# Editing a minibinder against endoribonuclease YbeY

The starting design is a 78-residue helical minibinder that the model cannot place on its target with any confidence. That target is endoribonuclease YbeY from Eubacteriales, or possibly one domain of it.

Target sequence: MSVFIEKVVDDVLDFDYEKIIHKVIKESLEVEEIRQPVEVSVVLTNNDEIQCLNKDYRGKDMPTDVLSFPIMDSGEIGDIKTIEEHLSADINGQVQELLLGDIVISIDKLKEQAHTYGHSIERELGFLVAHSMLHLFGYDHMEKEEEDAMQLKQNIIMEKVGLYR

Starting design: MRLSKRDQLEWRFRRIRRLFERYVPPDDEEAHEAFRRFVREVSAILAGDEPSEEDIRRFVRASKAMRELIEEARRRRR

Structure prediction before any mutation:
Amino acid sequence: MSVFIEKVVDDVLDFDYEKIIHKVIKESLEVEEIRQPVEVSVVLTNNDEIQCLNKDYRGKDMPTDVLSFPIMDSGEIGDIKTIEEHLSADINGQVQELLLGDIVISIDKLKEQAHTYGHSIERELGFLVAHSMLHLFGYDHMEKEEEDAMQLKQNIIMEKVGLYR
Amino acid sequence: MRLSKRDQLEWRFRRIRRLFERYVPPDDEEAHEAFRRFVREVSAILAGDEPSEEDIRRFVRASKAMRELIEEARRRRR
């Protein structure tokens, strides 16, 4: 597992956010039964930068809490077999990591949402990472059934990492 | 909706460029030559309409090589 974490702003997080991110990503892979080595990146930024990205890539000129940039086009939601097909296509007699994509999180929104929802910044970070990982696996919010499946899996991941406060 | 494959590759390229500029010293000629090759390859992929499966595989290999180079430069600066 290759996890690239970059905090591009000077804002202080007074806890081991890298440990939390690593643990949530690991448990997300276990819940989805993904055994292939993966690569994923996480960028911690601010509202100004994520607003620019949201405008550039989603056409929305406003901040958001997280943006996900999956590298694979599954077209099918939550289909583990589709993910496994992409792994096979990358095998050329060499060890291949599954490149999942990038996660971009606004620290400003992270702090605001933790305050608004009345829980720790650690828990909010874990939640956003878990949610984003499901998007990188191909889940989408378009249907109620899929939204319910995502919420259930997010809850399982959060319980496994023990992020309550 | 979902970002196009082209937009996903463009974002990843911009991020790799930012990491390179942050961690790779300006006087590392070998690394900068490798980065210029990476830029040329990515620019060719992004110049087309929609990246093919082969284009995506080429991008993934090139981006991994650049990340390893950047990580090695980061370790040397520690």

All structures and effects described here are computed predictions, plausible but untested by experiment. Every edit is made to the binder, and each design is compared with the reference, the best design so far.

## Leu9Met and Arg12Tyr

Neither Leu9 nor Arg12, both in the binder's first helix, has a reliable partner. What happens with methionine and tyrosine in their places?

The design ranks worse and is dropped. Its placement is still uncertain, so contacts cannot explain why.

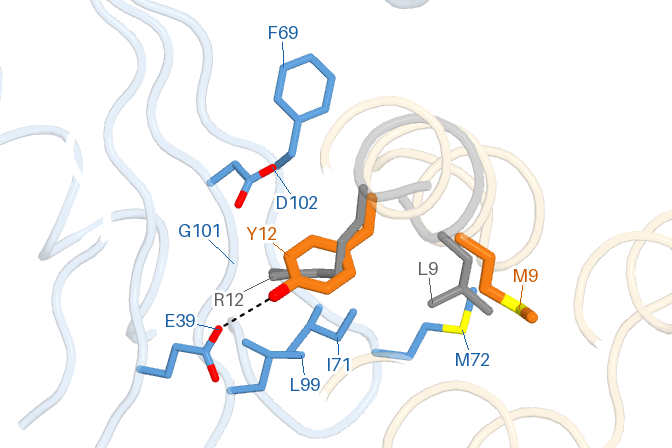
Leu9Met and Arg12Tyr near target Glu39, Phe69, Ile71, Leu99 and Asp102, with old side chains gray, new ones orange and target residues blue. Throughout, dashed lines are the polar contacts of just the one model drawn; the description keeps to bonds found in a majority of the models.

## Leu3Ile and Trp11Glu

Leu3, in the binder's opening loop, and Trp11, in the first helix, also lack dependable contacts. How does the binder fare with isoleucine and glutamate?

Predicted binding is reduced, and the start remains the reference. Trading a large aromatic for a charge may remove useful hydrophobic surface, but no trustworthy pose emerges to support this.

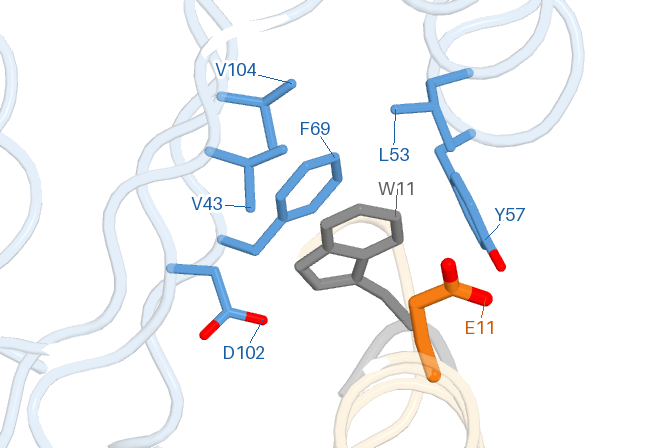
Trp11Glu with target Val43, Leu53, Tyr57, Phe69, Asp102 and Val104.

## Met1Arg and Gln8Ser

Met1 begins the loop and Gln8 lies in the first helix, both without established contacts. What do arginine and serine do here?

This design ranks far better and becomes the reference. The binder now has a defined pose, with Ser8 against target Phe69 and hydrogen-bonded to the backbone of target Pro70. Arg1 lies along target Arg58 despite their like charges. A small serine may let the helix approach more closely, though this design cannot separate the edits.

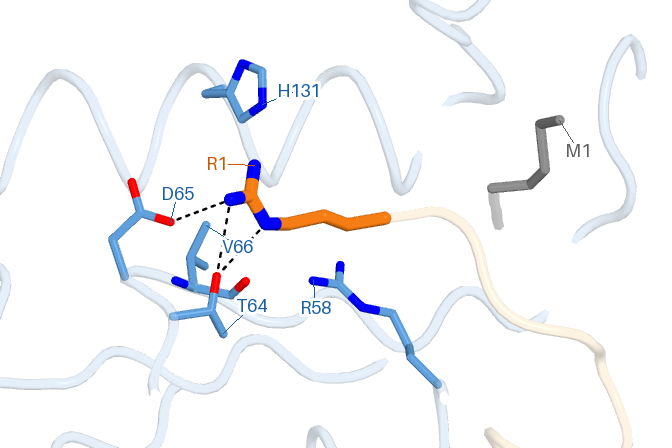
Met1Arg with target Arg58, Thr64, Asp65, Val66 and His131, the old binder laid onto the new pose.

## Arg1Asn

Arg1 touches target Arg58, bringing positive charges together. Does a neutral asparagine make a difference?

Predicted binding is unchanged, and Arg1 stays. Asn1 finds no lasting partner, so arginine itself seems dispensable. That points tentatively to Ser8 in the preceding gain.

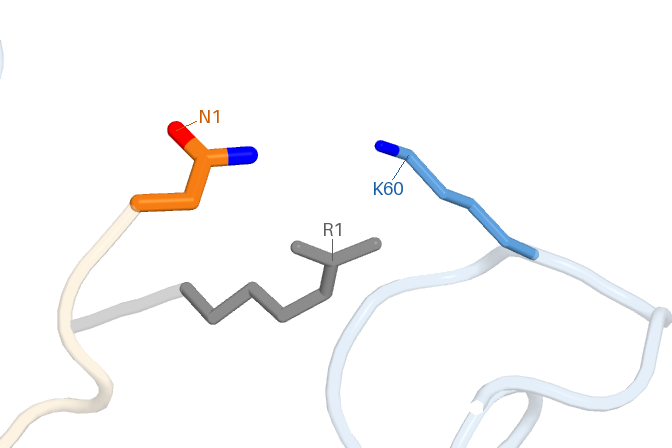
Arg1Asn with target Lys60, the old binder laid onto the new pose.

## Arg1Glu and Arg18Phe

Arg1 still rests against target Arg58, while Arg18 in the first helix has no steady partner. What follows from reversing the first charge and making the second residue aromatic?

The design ranks about level and is not kept. Glu1 contacts target Arg58 and hydrogen-bonds to target His135 and His141, while Phe18 stays free. Binder Arg15 loses a hydrogen bond to target Ser41. Position 1 appears indifferent to charge.

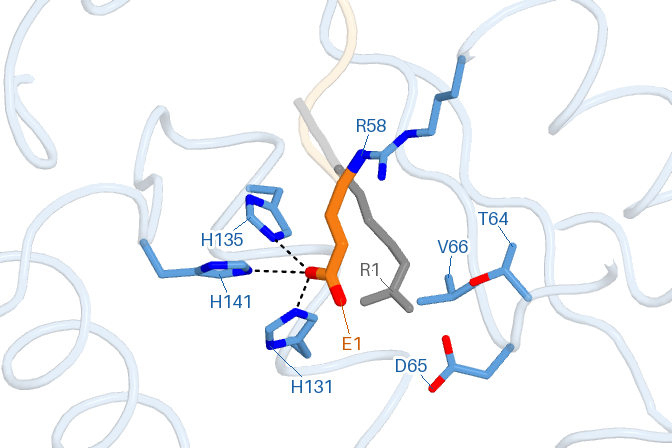
Arg1Glu with target Arg58, Thr64, Asp65, Val66, His131, His135 and His141.

## Arg12His and Arg18Ser

Arg12 forms salt bridges with target Glu39 and Asp102 and leans on target Leu99, whereas Arg18 remains unengaged. How do histidine and serine compare?

Predicted binding is greatly improved, and both edits enter the reference. His12 fits against target Leu99 and Asp102, hydrogen-bonding to the latter, and Ser18 has no steady contact. Binder Ser8 and Leu9 now reach target Ile71, and binder Lys64 pairs with target Glu39. A compact histidine may let the binder settle differently, although neither edit is tested alone.

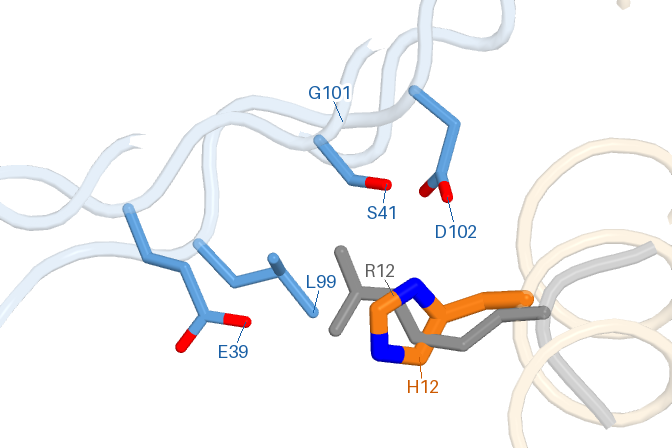
Arg12His with target Glu39, Ser41, Leu99, Gly101 and Asp102.

## Arg67Met

In the binder's third helix, Arg67 lies against target Phe4 and forms a salt bridge with target Glu39. What does an uncharged methionine do?

The edit is predicted to destabilize the complex and is discarded. Met67 keeps the Phe4 contact but cannot pair with Glu39, and binder Lys64 loses its bridge to that glutamate too. The charge probably matters alongside the long aliphatic stem.

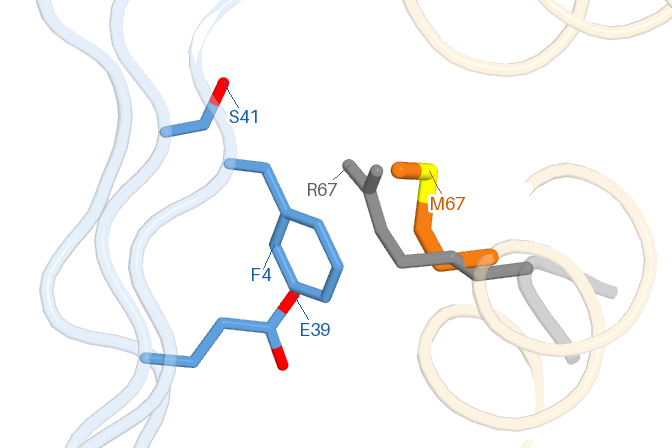
Arg67Met with target Phe4, Glu39 and Ser41.

## Arg22Trp and Ile56Val

Arg22 in the first helix pairs with target Glu6, and Ile56 in the third grazes target Ile71. What comes of tryptophan and valine?

The ranking hardly moves, and the reference stands. Trp22 has no steady partner, and Val56 still only brushes target Ile71. Binder Arg74 picks up a salt bridge to target Glu6, perhaps making up for the lost one.

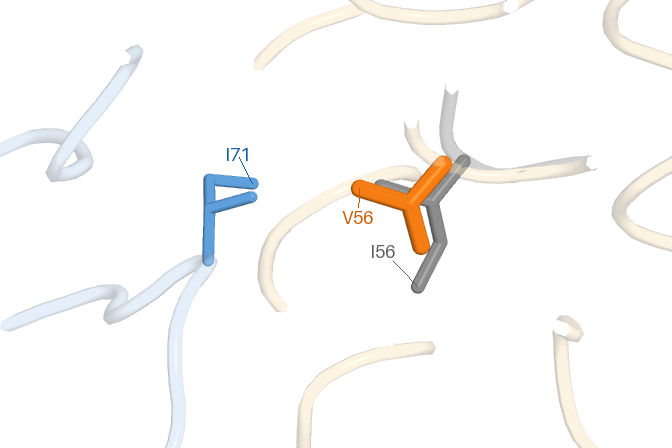
Ile56Val with target Ile71.

## Leu3Ile

Leu3 now nestles against target Tyr57, Arg58 and Phe69. How does its isomer fare as the only edit?

It ranks better and is carried forward. Ile3 touches the same residues, but binder Arg1 gains a hydrogen bond to the backbone of target Tyr57, and binder Ser8 one to that of target Phe69. Branching nearer the backbone may position the loop more favorably. The earlier loss with Ile3 came alongside Trp11Glu, in a binder with no settled pose.

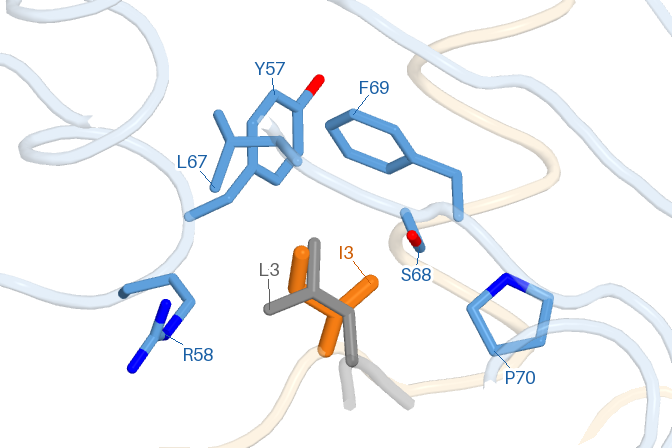
Leu3Ile with target Tyr57, Arg58, Leu67, Ser68, Phe69 and Pro70.

## Glu10Asp, Trp11Phe and Arg15His

In the first helix, Glu10 hydrogen-bonds to target Tyr57, and Trp11 fills a patch of target Leu53, Tyr57, Phe69, Asp102 and Val104. Arg15 pairs with target Glu6 and touches target Val43. What happens when all three shrink?

The edits are predicted to stabilize the complex, giving a new reference. Asp10 keeps its hydrogen bond, and Phe11 covers the same patch while adding a backbone hydrogen bond to target Tyr57. His15 lies against target Glu6 and Val43 without the salt bridge. Binder His12, Arg14 and Leu19 gain contacts, though Ile3 leaves target Tyr57. The helix may seat more snugly, but no single edit can be credited.

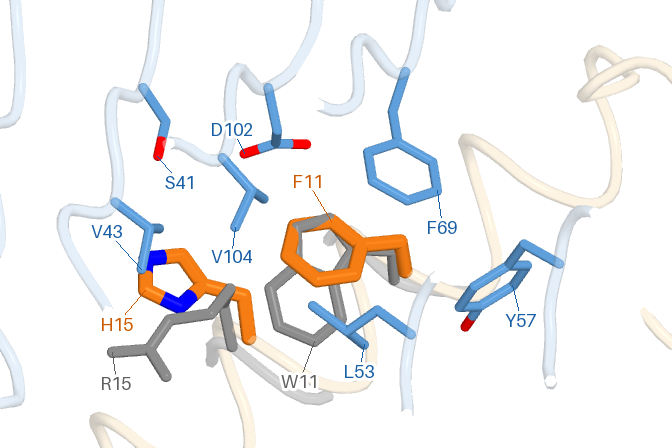
Trp11Phe and Arg15His with target Ser41, Val43, Leu53, Tyr57, Phe69, Asp102 and Val104.

## Ser43Thr and Glu68Arg

Ser43 in the second helix and Glu68 in the third make no sustained target contact. Do threonine and arginine change anything?

Predicted binding stays much the same, and neither edit is kept. Both new residues remain off the interface, which probably explains the result. Binder Lys64 loses a salt bridge to target Glu97 at no evident cost.

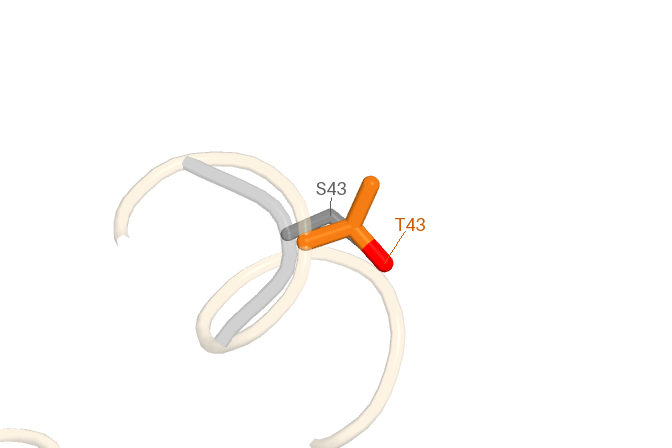
Ser43Thr, with no target residue close enough to be drawn.

## Lys5Arg

Lys5, early in the first helix, forms salt bridges with target Asp73 and Glu76. How does the other strongly basic residue compare?

The two rank about equally, so lysine stays. Arg5 keeps the bridges, touches target Ile71 and hydrogen-bonds to its backbone, while binder Glu53 comes near the like-charged target Glu76. Either positive side chain seems to suit this acidic spot.

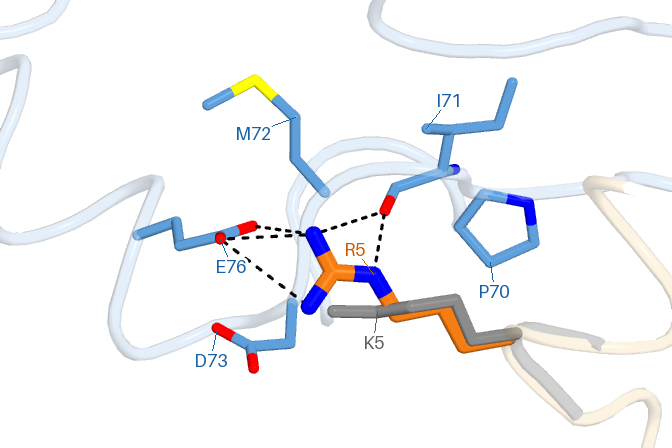
Lys5Arg with target Pro70, Ile71, Met72, Asp73 and Glu76.

## Val60Pro, Lys64His and Arg67Gln

Along the third helix, Val60 touches target Leu99, Lys64 bridges target Glu39 and Glu97, and Arg67 engages target Phe4 and Glu39. What is the effect of proline, histidine and glutamine together?

The design ranks far worse and is set aside. Pro60 still meets target Leu99, His64 and Gln67 touch target Phe4, and His64 hydrogen-bonds to target Glu39, but the salt bridges from these positions vanish. The lost charges and proline's tendency to disrupt helices are both plausible causes.

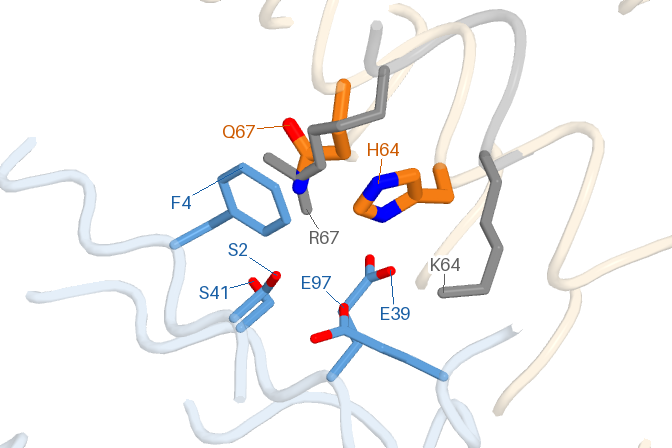
Lys64His and Arg67Gln with target Ser2, Phe4, Glu39, Ser41 and Glu97.

## Leu9Met, Ser63Ala and Lys64His

Leu9 rests on target Ile71, Ser63 in the third helix has no regular partner, and Lys64 pairs with target Glu39 and Glu97. How does this combination rank?

It comes out roughly even, leaving the reference in place. Met9 keeps the Ile71 contact, Ala63 stays free, and His64 only skims target Glu39 and Gln96. The Lys64 bridges thus seem expendable, so the preceding loss more likely involves Pro60, Gln67 or the combination.

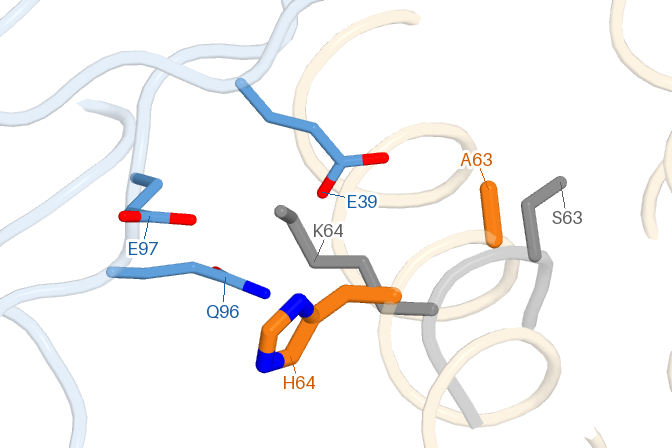
Ser63Ala and Lys64His with target Glu39, Gln96 and Glu97.

## Ser18Phe

Ser18 has no steady contact with the target. What does a bulky phenylalanine do at this position?

Predicted binding is essentially unchanged, and serine stays. Phe18 reaches target Val8, but that contact is apparently too peripheral to matter.

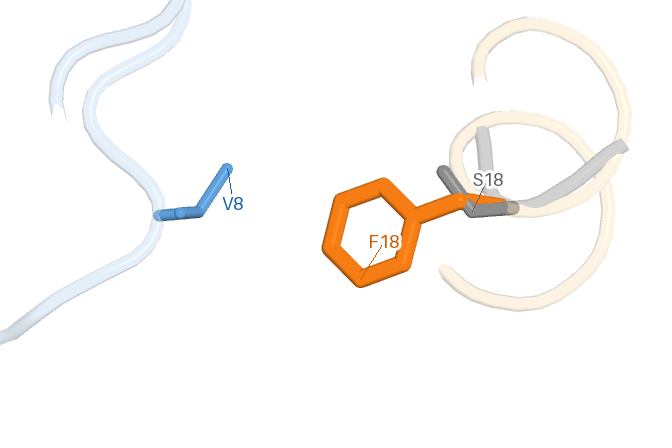
Ser18Phe with target Val8.

## What this target wants

The best design carries Met1Arg, Leu3Ile, Gln8Ser, Glu10Asp, Trp11Phe, Arg12His, Arg15His and Arg18Ser. It ranks far better than the start and has a confidently predicted interface.

Final design: RRISKRDSLDFHFRHIRSLFERYVPPDDEEAHEAFRRFVREVSAILAGDEPSEEDIRRFVRASKAMRELIEEARRRRR

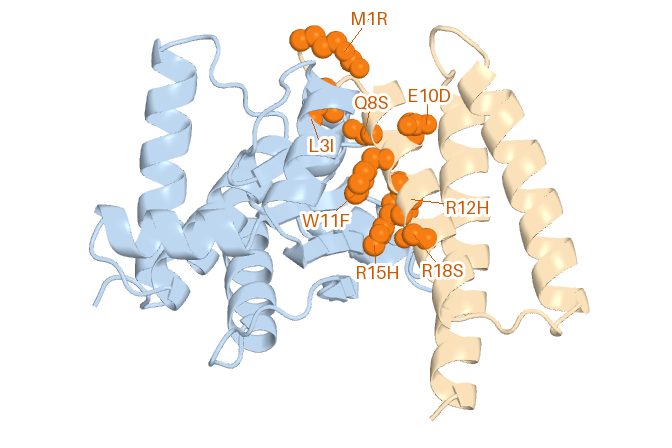
The whole final complex, with the target pale blue, the binder pale orange and side chains that differ from the start as orange spheres.

The predictions favor an interface carried by the binder's opening loop and first helix. Position 3 prefers isoleucine to leucine beside target Arg58 and Phe69. Position 8 suits a small serine that can bond to the backbone of target Pro70, and position 9 a hydrophobic residue against target Ile71. Around target Tyr57 and Phe69, the favored combination is a short acid at 10 and phenylalanine at 11. Histidine fits at 12, by target Leu99 and Asp102, and at 15, by target Glu6 and Val43. Most of these preferences come from grouped edits and are less certain individually.

At the acidic edges, the predictions favor arginine at 67 for target Phe4 and Glu39, and accept lysine or arginine at 5 for target Asp73 and Glu76. Positions 1, 18, 22 and 64 appear tolerant, and extra contacts alone need not raise the ranking. The clearest thing to avoid is removing the charge at 67. Proline at 60, glutamate at 11 and tyrosine at 12 are also suspect, though each appears only alongside other edits.